Mutating a minibinder against a DUF1330 domain-containing protein

The target was a DUF1330 domain-containing protein from a Rhodospirillaceae bacterium, possibly a single domain of it: MACGYYVVELDVKHPEMMPRYRELIGPTLATFEGDVLAASENITHLEGEPAPLSRAVIIRFPSAEQAVAWFRSDDYAEALSIRDKACISRSYVVEGM

The starting design was an 89-residue minibinder: NELSEEEKREEFEELMERVEGIFETYKDIILKAKAKGSPSARYYMEMLAEILIGYAEELLEKYGADNPERKRRTEELVERLMKRLKELQ

Co-folded model of the target and the binder:
């Protein structure tokens, strides 16, 4: 019924690691029915501190529970490990209406 | 450079095969996303392009700089796969 939104902001510190991350993440999103709605470095900061990191991604899942399940899945674990080493990240899941 | 020439050749072939496998996996994901009308199709196409460029750079730097045959094969593979990717649009 209600979908879930995974929202992440990130700064890439080790770009040489990102090809492997990209290779791994796609299949995991497909498996968990994640639908990427936005993925961009074109961010306009309007208000609030701290300012956003340099890139943002918004992924819609069938539910918030499915978004969290994906993030914590064995399927995503290797990609997440790479991202944690390569990036500074802030993320959360928001339940849709 | 810490690898023998034989080890470089083996790694080169393995990586070339891996790039083709990644392409086929993403192609299937892209086609499935397109069939659903999902905006993810464009995202996956952009990611695949970046993956191919990244592997092209690695292949050329690590295995092609001092080997014209490996350089040519890398350029031909990447050119062929990028053409196939554009055809998915």
């Amino acid at each position: 019924m209600a979908c879930g939104y995974y929202v992440v902001e990130l700064d890439v510190k080790h770009p040489e690691m990102m090809p492997r991350y990209r290779e791994l993440i796609g299949p995991t999103l497909a498996t968990f029915e994640g639908d990427v709605l936005a993925a961009s470095e074109n961010i306009t900061h309007l208000e609030g501190e701290p300012a956003p990191l340099s890139r943002a991604v918004i992924i819609r899942f069938p539910s918030a529970e499915q978004a969290v399940a994906w993030f914590r899945s064995d399927d995503y674990a290797e990609a997440l490990s790479i991202r944690d080493k390569a990036c500074i990240s802030r993320s959360y899941v928001v339940e849709g209406m | 450079n810490e690898l023998s020439e034989e080890e470089k050749r083996e790694e080169f072939e393995e990586l070339m095969e891996r790039v083709e496998g990644i392409f086929e996996t993403y192609k299937d994901i892209i086609l499935k996303a397109k069939a659903k009308g999902s905006p993810s199709a464009r995202y996956y196409m952009e990611m695949l392009a970046e993956i191919l460029i990244g592997y092209a750079e690695e292949l050329l730097e690590k295995y092609g700089a001092d080997n014209p045959e490996r350089k040519r094969r890398t350029e031909e593979l990447v050119e062929r796969l990028m053409k196939r990717l554009k055809e998915l649009q």

The site comprised a helical stretch of the target, from Pro19 to Ala30, and neighbouring strand residues including Asp35, Val36 and Ala39. The binder's first helix lay against target Glu23, Gly26, Pro27 and Ala30. Its connecting loop met Asp35, and its second helix ran from the strand back to Arg22 and Glu23. All structures and binding effects described here were predicted by a model, not measured in experiments.

The first variant combined I22Y, I29F, E50A and I51T. Binder Ile22 had touched target Glu23, Ile29 had rested on Pro27 and Ala30, Glu50 had formed a salt bridge with Arg22, and Ile51 had met Arg22 and Glu23. The combination was expected to reduce affinity, so the starting design stayed. Binder Tyr22 still touched Glu23, Phe29 added Gly26 and Thr51 traded Glu23 for Pro19, while Ala50 could not form the salt bridge. That loss may have mattered, but no single mutation could be blamed.

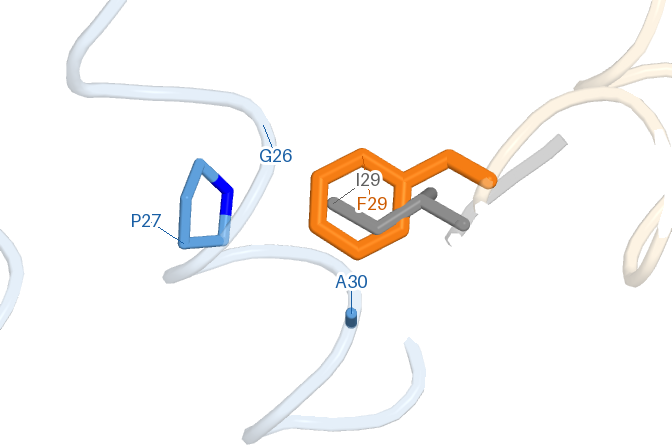
Binder mutation I29F is shown with the old side chain in gray, the new one in orange, and target Gly26, Pro27 and Ala30 in blue. These views use one predicted model apiece and draw its polar contacts as dashes; the discussion ignores those that don't recur across predictions.

I29L, on its own, replaced the binder isoleucine that lay on target Pro27 and Ala30. It was expected to enhance affinity and became the best design so far. The leucine sat against Gly26 and Pro27 instead. Glycine has no side chain and leaves the helix backbone exposed, and leucine, which branches farther out than isoleucine, probably fitted that shallow surface better.

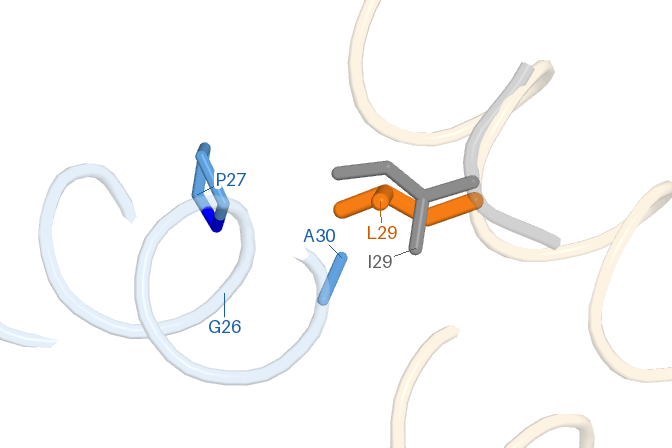
Binder mutation I29L is shown with target Gly26, Pro27 and Ala30.

Next, L29V put valine in place of the leucine covering target Gly26 and Pro27. Affinity was expected to fall, and leucine was retained. The valine reached only Ala30, which suggested that it was too short to cover the same patch.

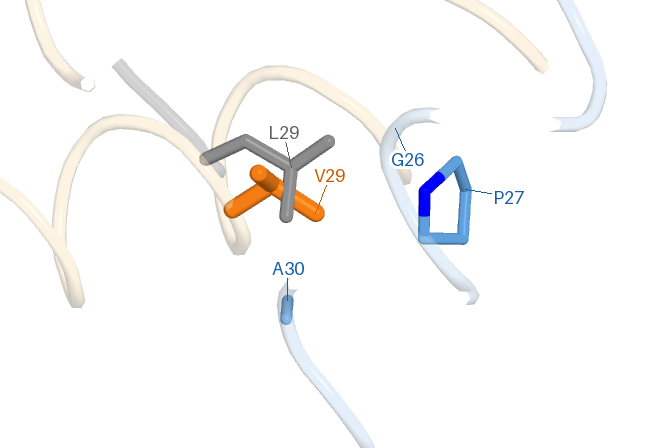
Binder mutation L29V appears beside target Gly26, Pro27 and Ala30.

Y26L changed a binder tyrosine that lay over target Gly26 and Pro27 and hydrogen-bonded to the backbone of Arg22 and Gly26. This variant was expected to reduce affinity and was dropped. Leucine made no lasting contact with the target, and the salt bridge from binder Arg18 to target Glu23 also disappeared. The position seemed to need tyrosine's reach and hydrogen bonding, neither of which a leucine side chain offers.

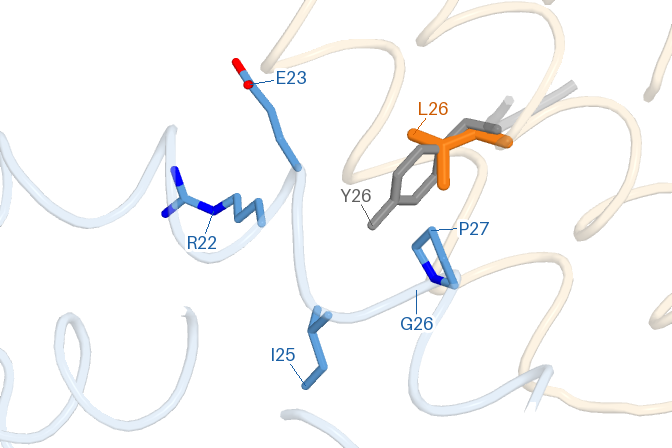
Binder mutation Y26L is drawn with target Arg22, Glu23, Ile25, Gly26 and Pro27.

On the binder's second helix, Y43F removed the hydroxyl from a ring that rested on target Val36 and Ala39. Expected affinity was essentially unchanged, so tyrosine stayed. Phenylalanine kept the same partners, suggesting that the ring did the packing, although binder Arg18 lost its salt bridge to Glu23.

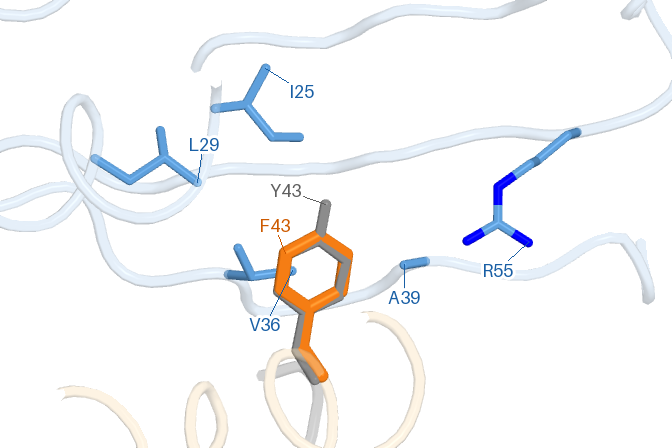
Binder mutation Y43F is shown with target Ile25, Leu29, Val36, Ala39 and Arg55.

L29F and Y44L came together. Both original binder residues had touched target Gly26, and the leucine had also touched Pro27. The pair was expected to reduce affinity greatly and was discarded. The binder could no longer be placed reliably on the target, leaving no contacts to interpret. Reshaping both side chains over Gly26 may have spoiled a close fit.

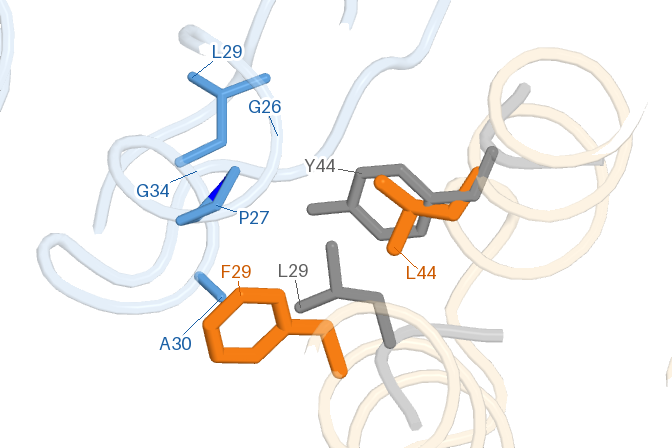
Binder mutations L29F and Y44L appear with target Gly26, Pro27, Leu29, Ala30 and Gly34.

Another variant paired L29Y, at the leucine over target Gly26 and Pro27, with Y55K, at a tyrosine that hydrogen-bonded to target Glu23. Reduced affinity was expected, and neither mutation was kept. Binder Tyr29 lay on Pro27 and Ala30, away from Gly26. Lys55 formed a salt bridge with Glu23 but also came near the positive charge of target Arg20. Either that repulsion or the shifted packing could have outweighed the new bridge.

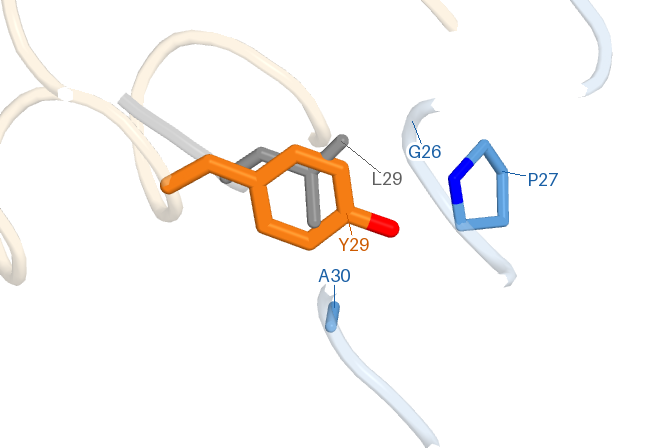
Binder mutation L29Y is drawn beside target Gly26, Pro27 and Ala30.

M47Q exchanged a binder methionine lying against target Arg22 for a polar residue of similar length. The mutation was expected to enhance affinity and was carried forward. Glutamine preserved the packing and added a hydrogen bond to Arg22, while binder Tyr55 gained contact with Pro19. An amide probably suited this spot because it could engage arginine's charged end while the rest of the side chain stayed packed.

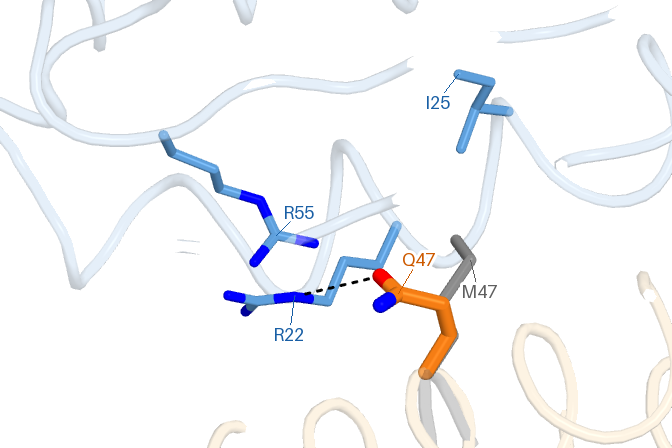
Binder mutation M47Q is shown with target Arg22, Ile25 and Arg55.

S40T added a methyl group to a binder serine that hydrogen-bonded to the backbone of target Val36. With affinity expected to rise, this became the best design so far. Threonine kept that bond, made another to Asp35 and pressed against Val36. Binder Tyr44 also gained a hydrogen bond to the backbone of target Gly26. The likely advantage was extra nonpolar contact without giving up the hydroxyl.

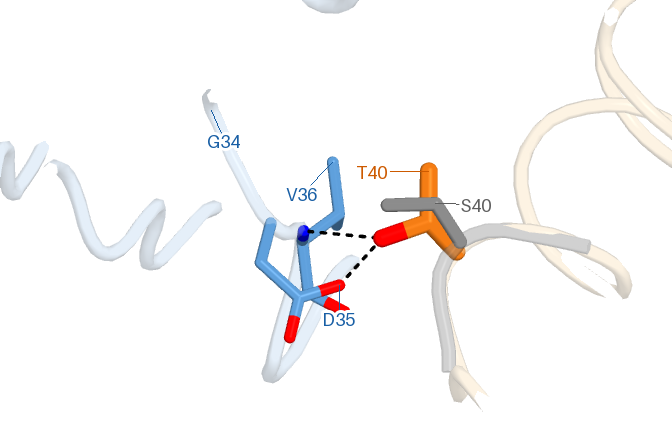
Binder mutation S40T appears with target Gly34, Asp35 and Val36.

I22A and E50Q were then made together. At this stage binder Ile22 touched target Glu23, and Glu50 lay against target Arg22 without a salt bridge. The pair was expected to enhance affinity, and both were kept. Each new residue had the same partner as before, and binder Tyr26 gained contact with Glu23. The smaller alanine may have made room for the tyrosine, but the contacts did not reveal which mutation mattered.

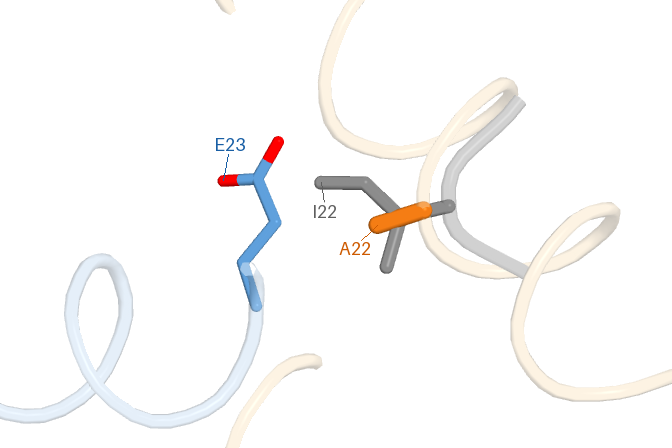
Binder mutation I22A is drawn next to target Glu23.

In the binder's loop, S38F replaced a serine that hydrogen-bonded to target Asp35. The change was expected to reduce affinity, so serine remained. Phenylalanine touched Asp35 without the hydrogen bond, and binder Thr40 lost its packing against Val36. A bulky nonpolar ring was presumably a poor substitute for a hydroxyl beside a carboxylate.

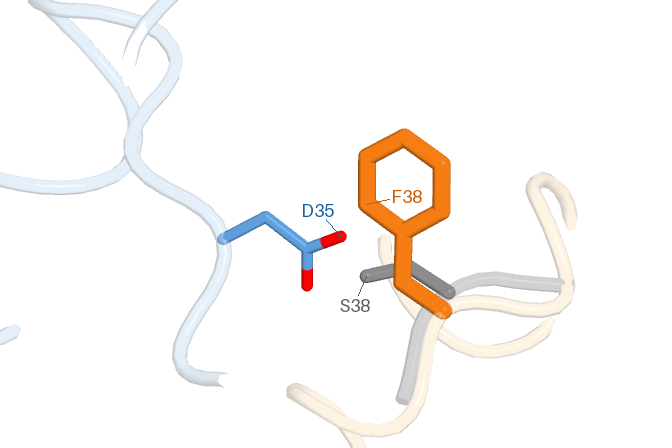
Binder mutation S38F is shown beside target Asp35.

L60I altered a residue in the binder's second helix that had no persistent contact with the target. No appreciable change in affinity was expected, and leucine stayed. Isoleucine did not engage the target either, consistent with a conservative swap away from the interface.

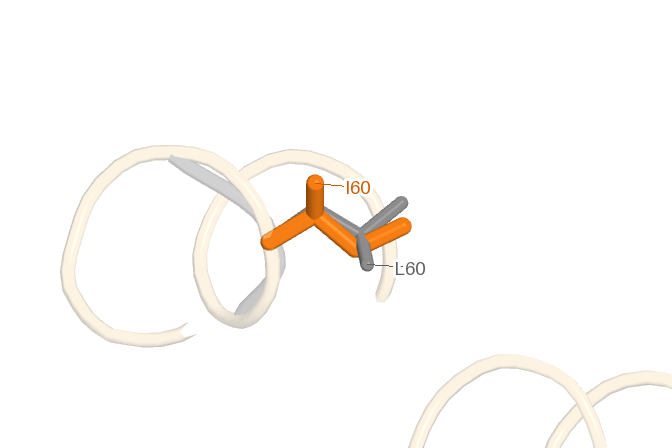
Binder mutation L60I is shown with no target residue near enough to draw.

The next variant carried F12H, G21K, Y43F and I51M. Binder Phe12 and Gly21 had made no regular contact with the target, Tyr43 had rested on Val36 and Ala39, and Ile51 had touched Arg22. Together the mutations were expected to enhance affinity, and all entered the best design so far. His12 and Lys21 remained off the interface. Phe43 now also reached target Ile25 and Leu29, while Met51 spread across Pro19, Arg22 and Glu23. Binder Gln47 gained contact with Ile25 and Tyr55 bonded to the backbone of Arg20, although Ala22 and Tyr26 eased away from Glu23 and Tyr44 lost its backbone bond. Broader nonpolar packing was a plausible cause. Since Y43F alone had been neutral earlier, any benefit from it probably depended on the surrounding mutations.

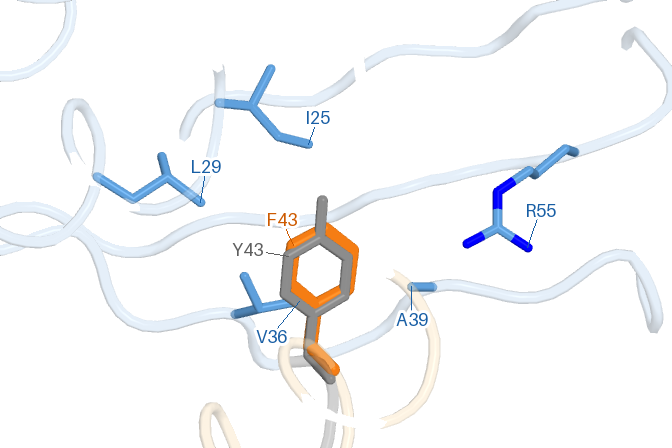
Binder mutation Y43F is drawn among target Ile25, Leu29, Val36, Ala39 and Arg55.

M51Q placed glutamine where the binder's methionine spanned target Pro19, Arg22 and Glu23. Affinity was expected to drop, so methionine was retained. Glutamine held Arg22 and Glu23 but missed Pro19. The binder's first helix gained packing on Glu23, whereas Phe43 lost target Leu29 and Gln47 lost Ile25. The swap that had helped at position 47 seemed less suitable here, perhaps because the proline ring favored a nonpolar neighbour.

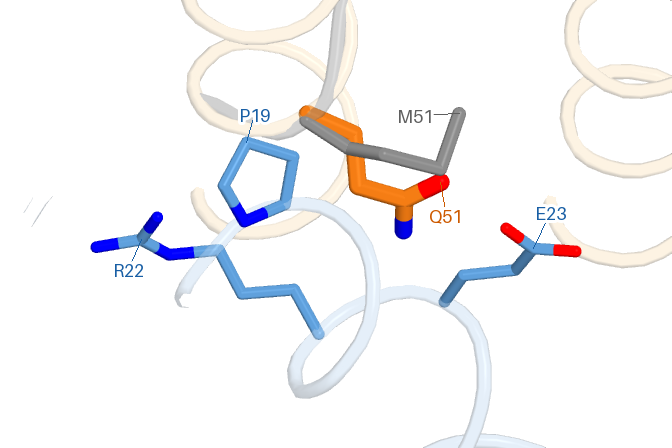
Binder mutation M51Q appears with target Pro19, Arg22 and Glu23.

L29E introduced a charge in place of the binder leucine on target Gly26 and Pro27. It was expected to reduce affinity and was not adopted. Glutamate only grazed Ala30, binder Tyr26 lost its bond to the Gly26 backbone, and Phe43 parted from target Leu29. The patch probably offered a carboxylate nothing to compensate for leaving water.

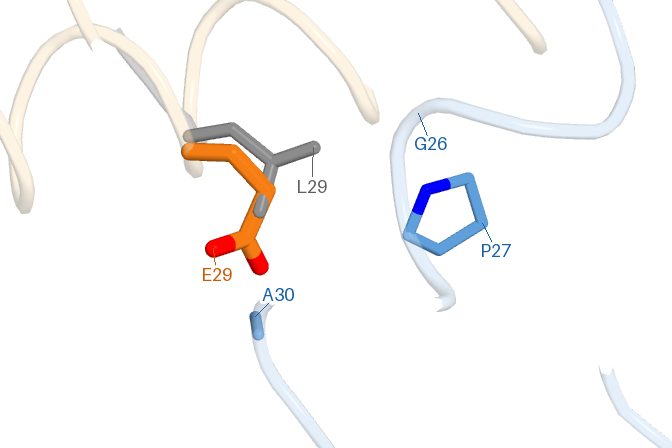
Binder mutation L29E is shown near target Gly26, Pro27 and Ala30.

R18Q, A22V, L29A and S38T made up a further variant. Binder Arg18 had lain against target Arg20 and formed a salt bridge with Glu23, Ala22 had just brushed Glu23, Leu29 had covered Gly26 and Pro27, and Ser38 had hydrogen-bonded to Asp35. A large reduction in affinity was expected, and the set was discarded. No dependable bound arrangement emerged, so contacts could not explain the result. Shortening the leucine was one suspect, given the earlier valine variant, but the mutations' effects could not be separated.

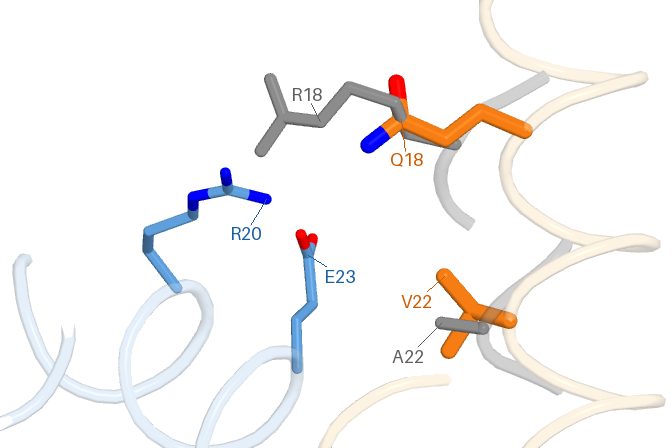
Binder mutations R18Q and A22V are drawn with target Arg20 and Glu23.

The best design overall carried F12H, G21K, I22A, I29L, S40T, Y43F, M47Q, E50Q and I51M. It was expected to have greatly enhanced affinity compared with the start, and its interface was predicted with confidence.

Its sequence was: NELSEEEKREEHEELMERVEKAFETYKDLILKAKAKGSPTARFYMEQLAQMLIGYAEELLEKYGADNPERKRRTEELVERLMKRLKELQ

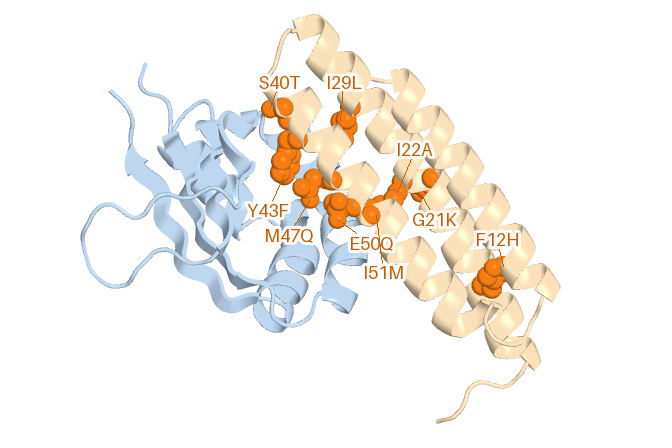
The whole final complex is shown with the target in pale blue, the binder in pale orange, and side chains that differ from the start as orange spheres.

Taken together, the predictions favored a binder that closely covered the target helix around Gly26 and Pro27. That meant leucine at binder position 29 and a tyrosine at 26 able to hydrogen-bond to the target backbone. Binder Tyr44 lay alongside, though it was never changed alone. At the target's Asp35 and Val36, they favored small hydroxyl-bearing residues, with serine at binder position 38 and threonine at 40.

Along the binder's second helix, the preferred residues were glutamine at 47, beside target Arg22, and methionine at 51, reaching Pro19. An aromatic ring at 43 covered the target's nonpolar Ile25, Leu29, Val36 and Ala39. Binder Arg18 and Tyr55 supplied polar partners for target Glu23, and Glu46 paired with target Arg55, although their individual contributions were not isolated. The predictions disfavored a short or acidic side chain at binder position 29, leucine at 26, a bulky ring at 38 and glutamine at 51. Aromatic residues at 29 and lysine at 55 also warranted caution, though they were only tried alongside other mutations.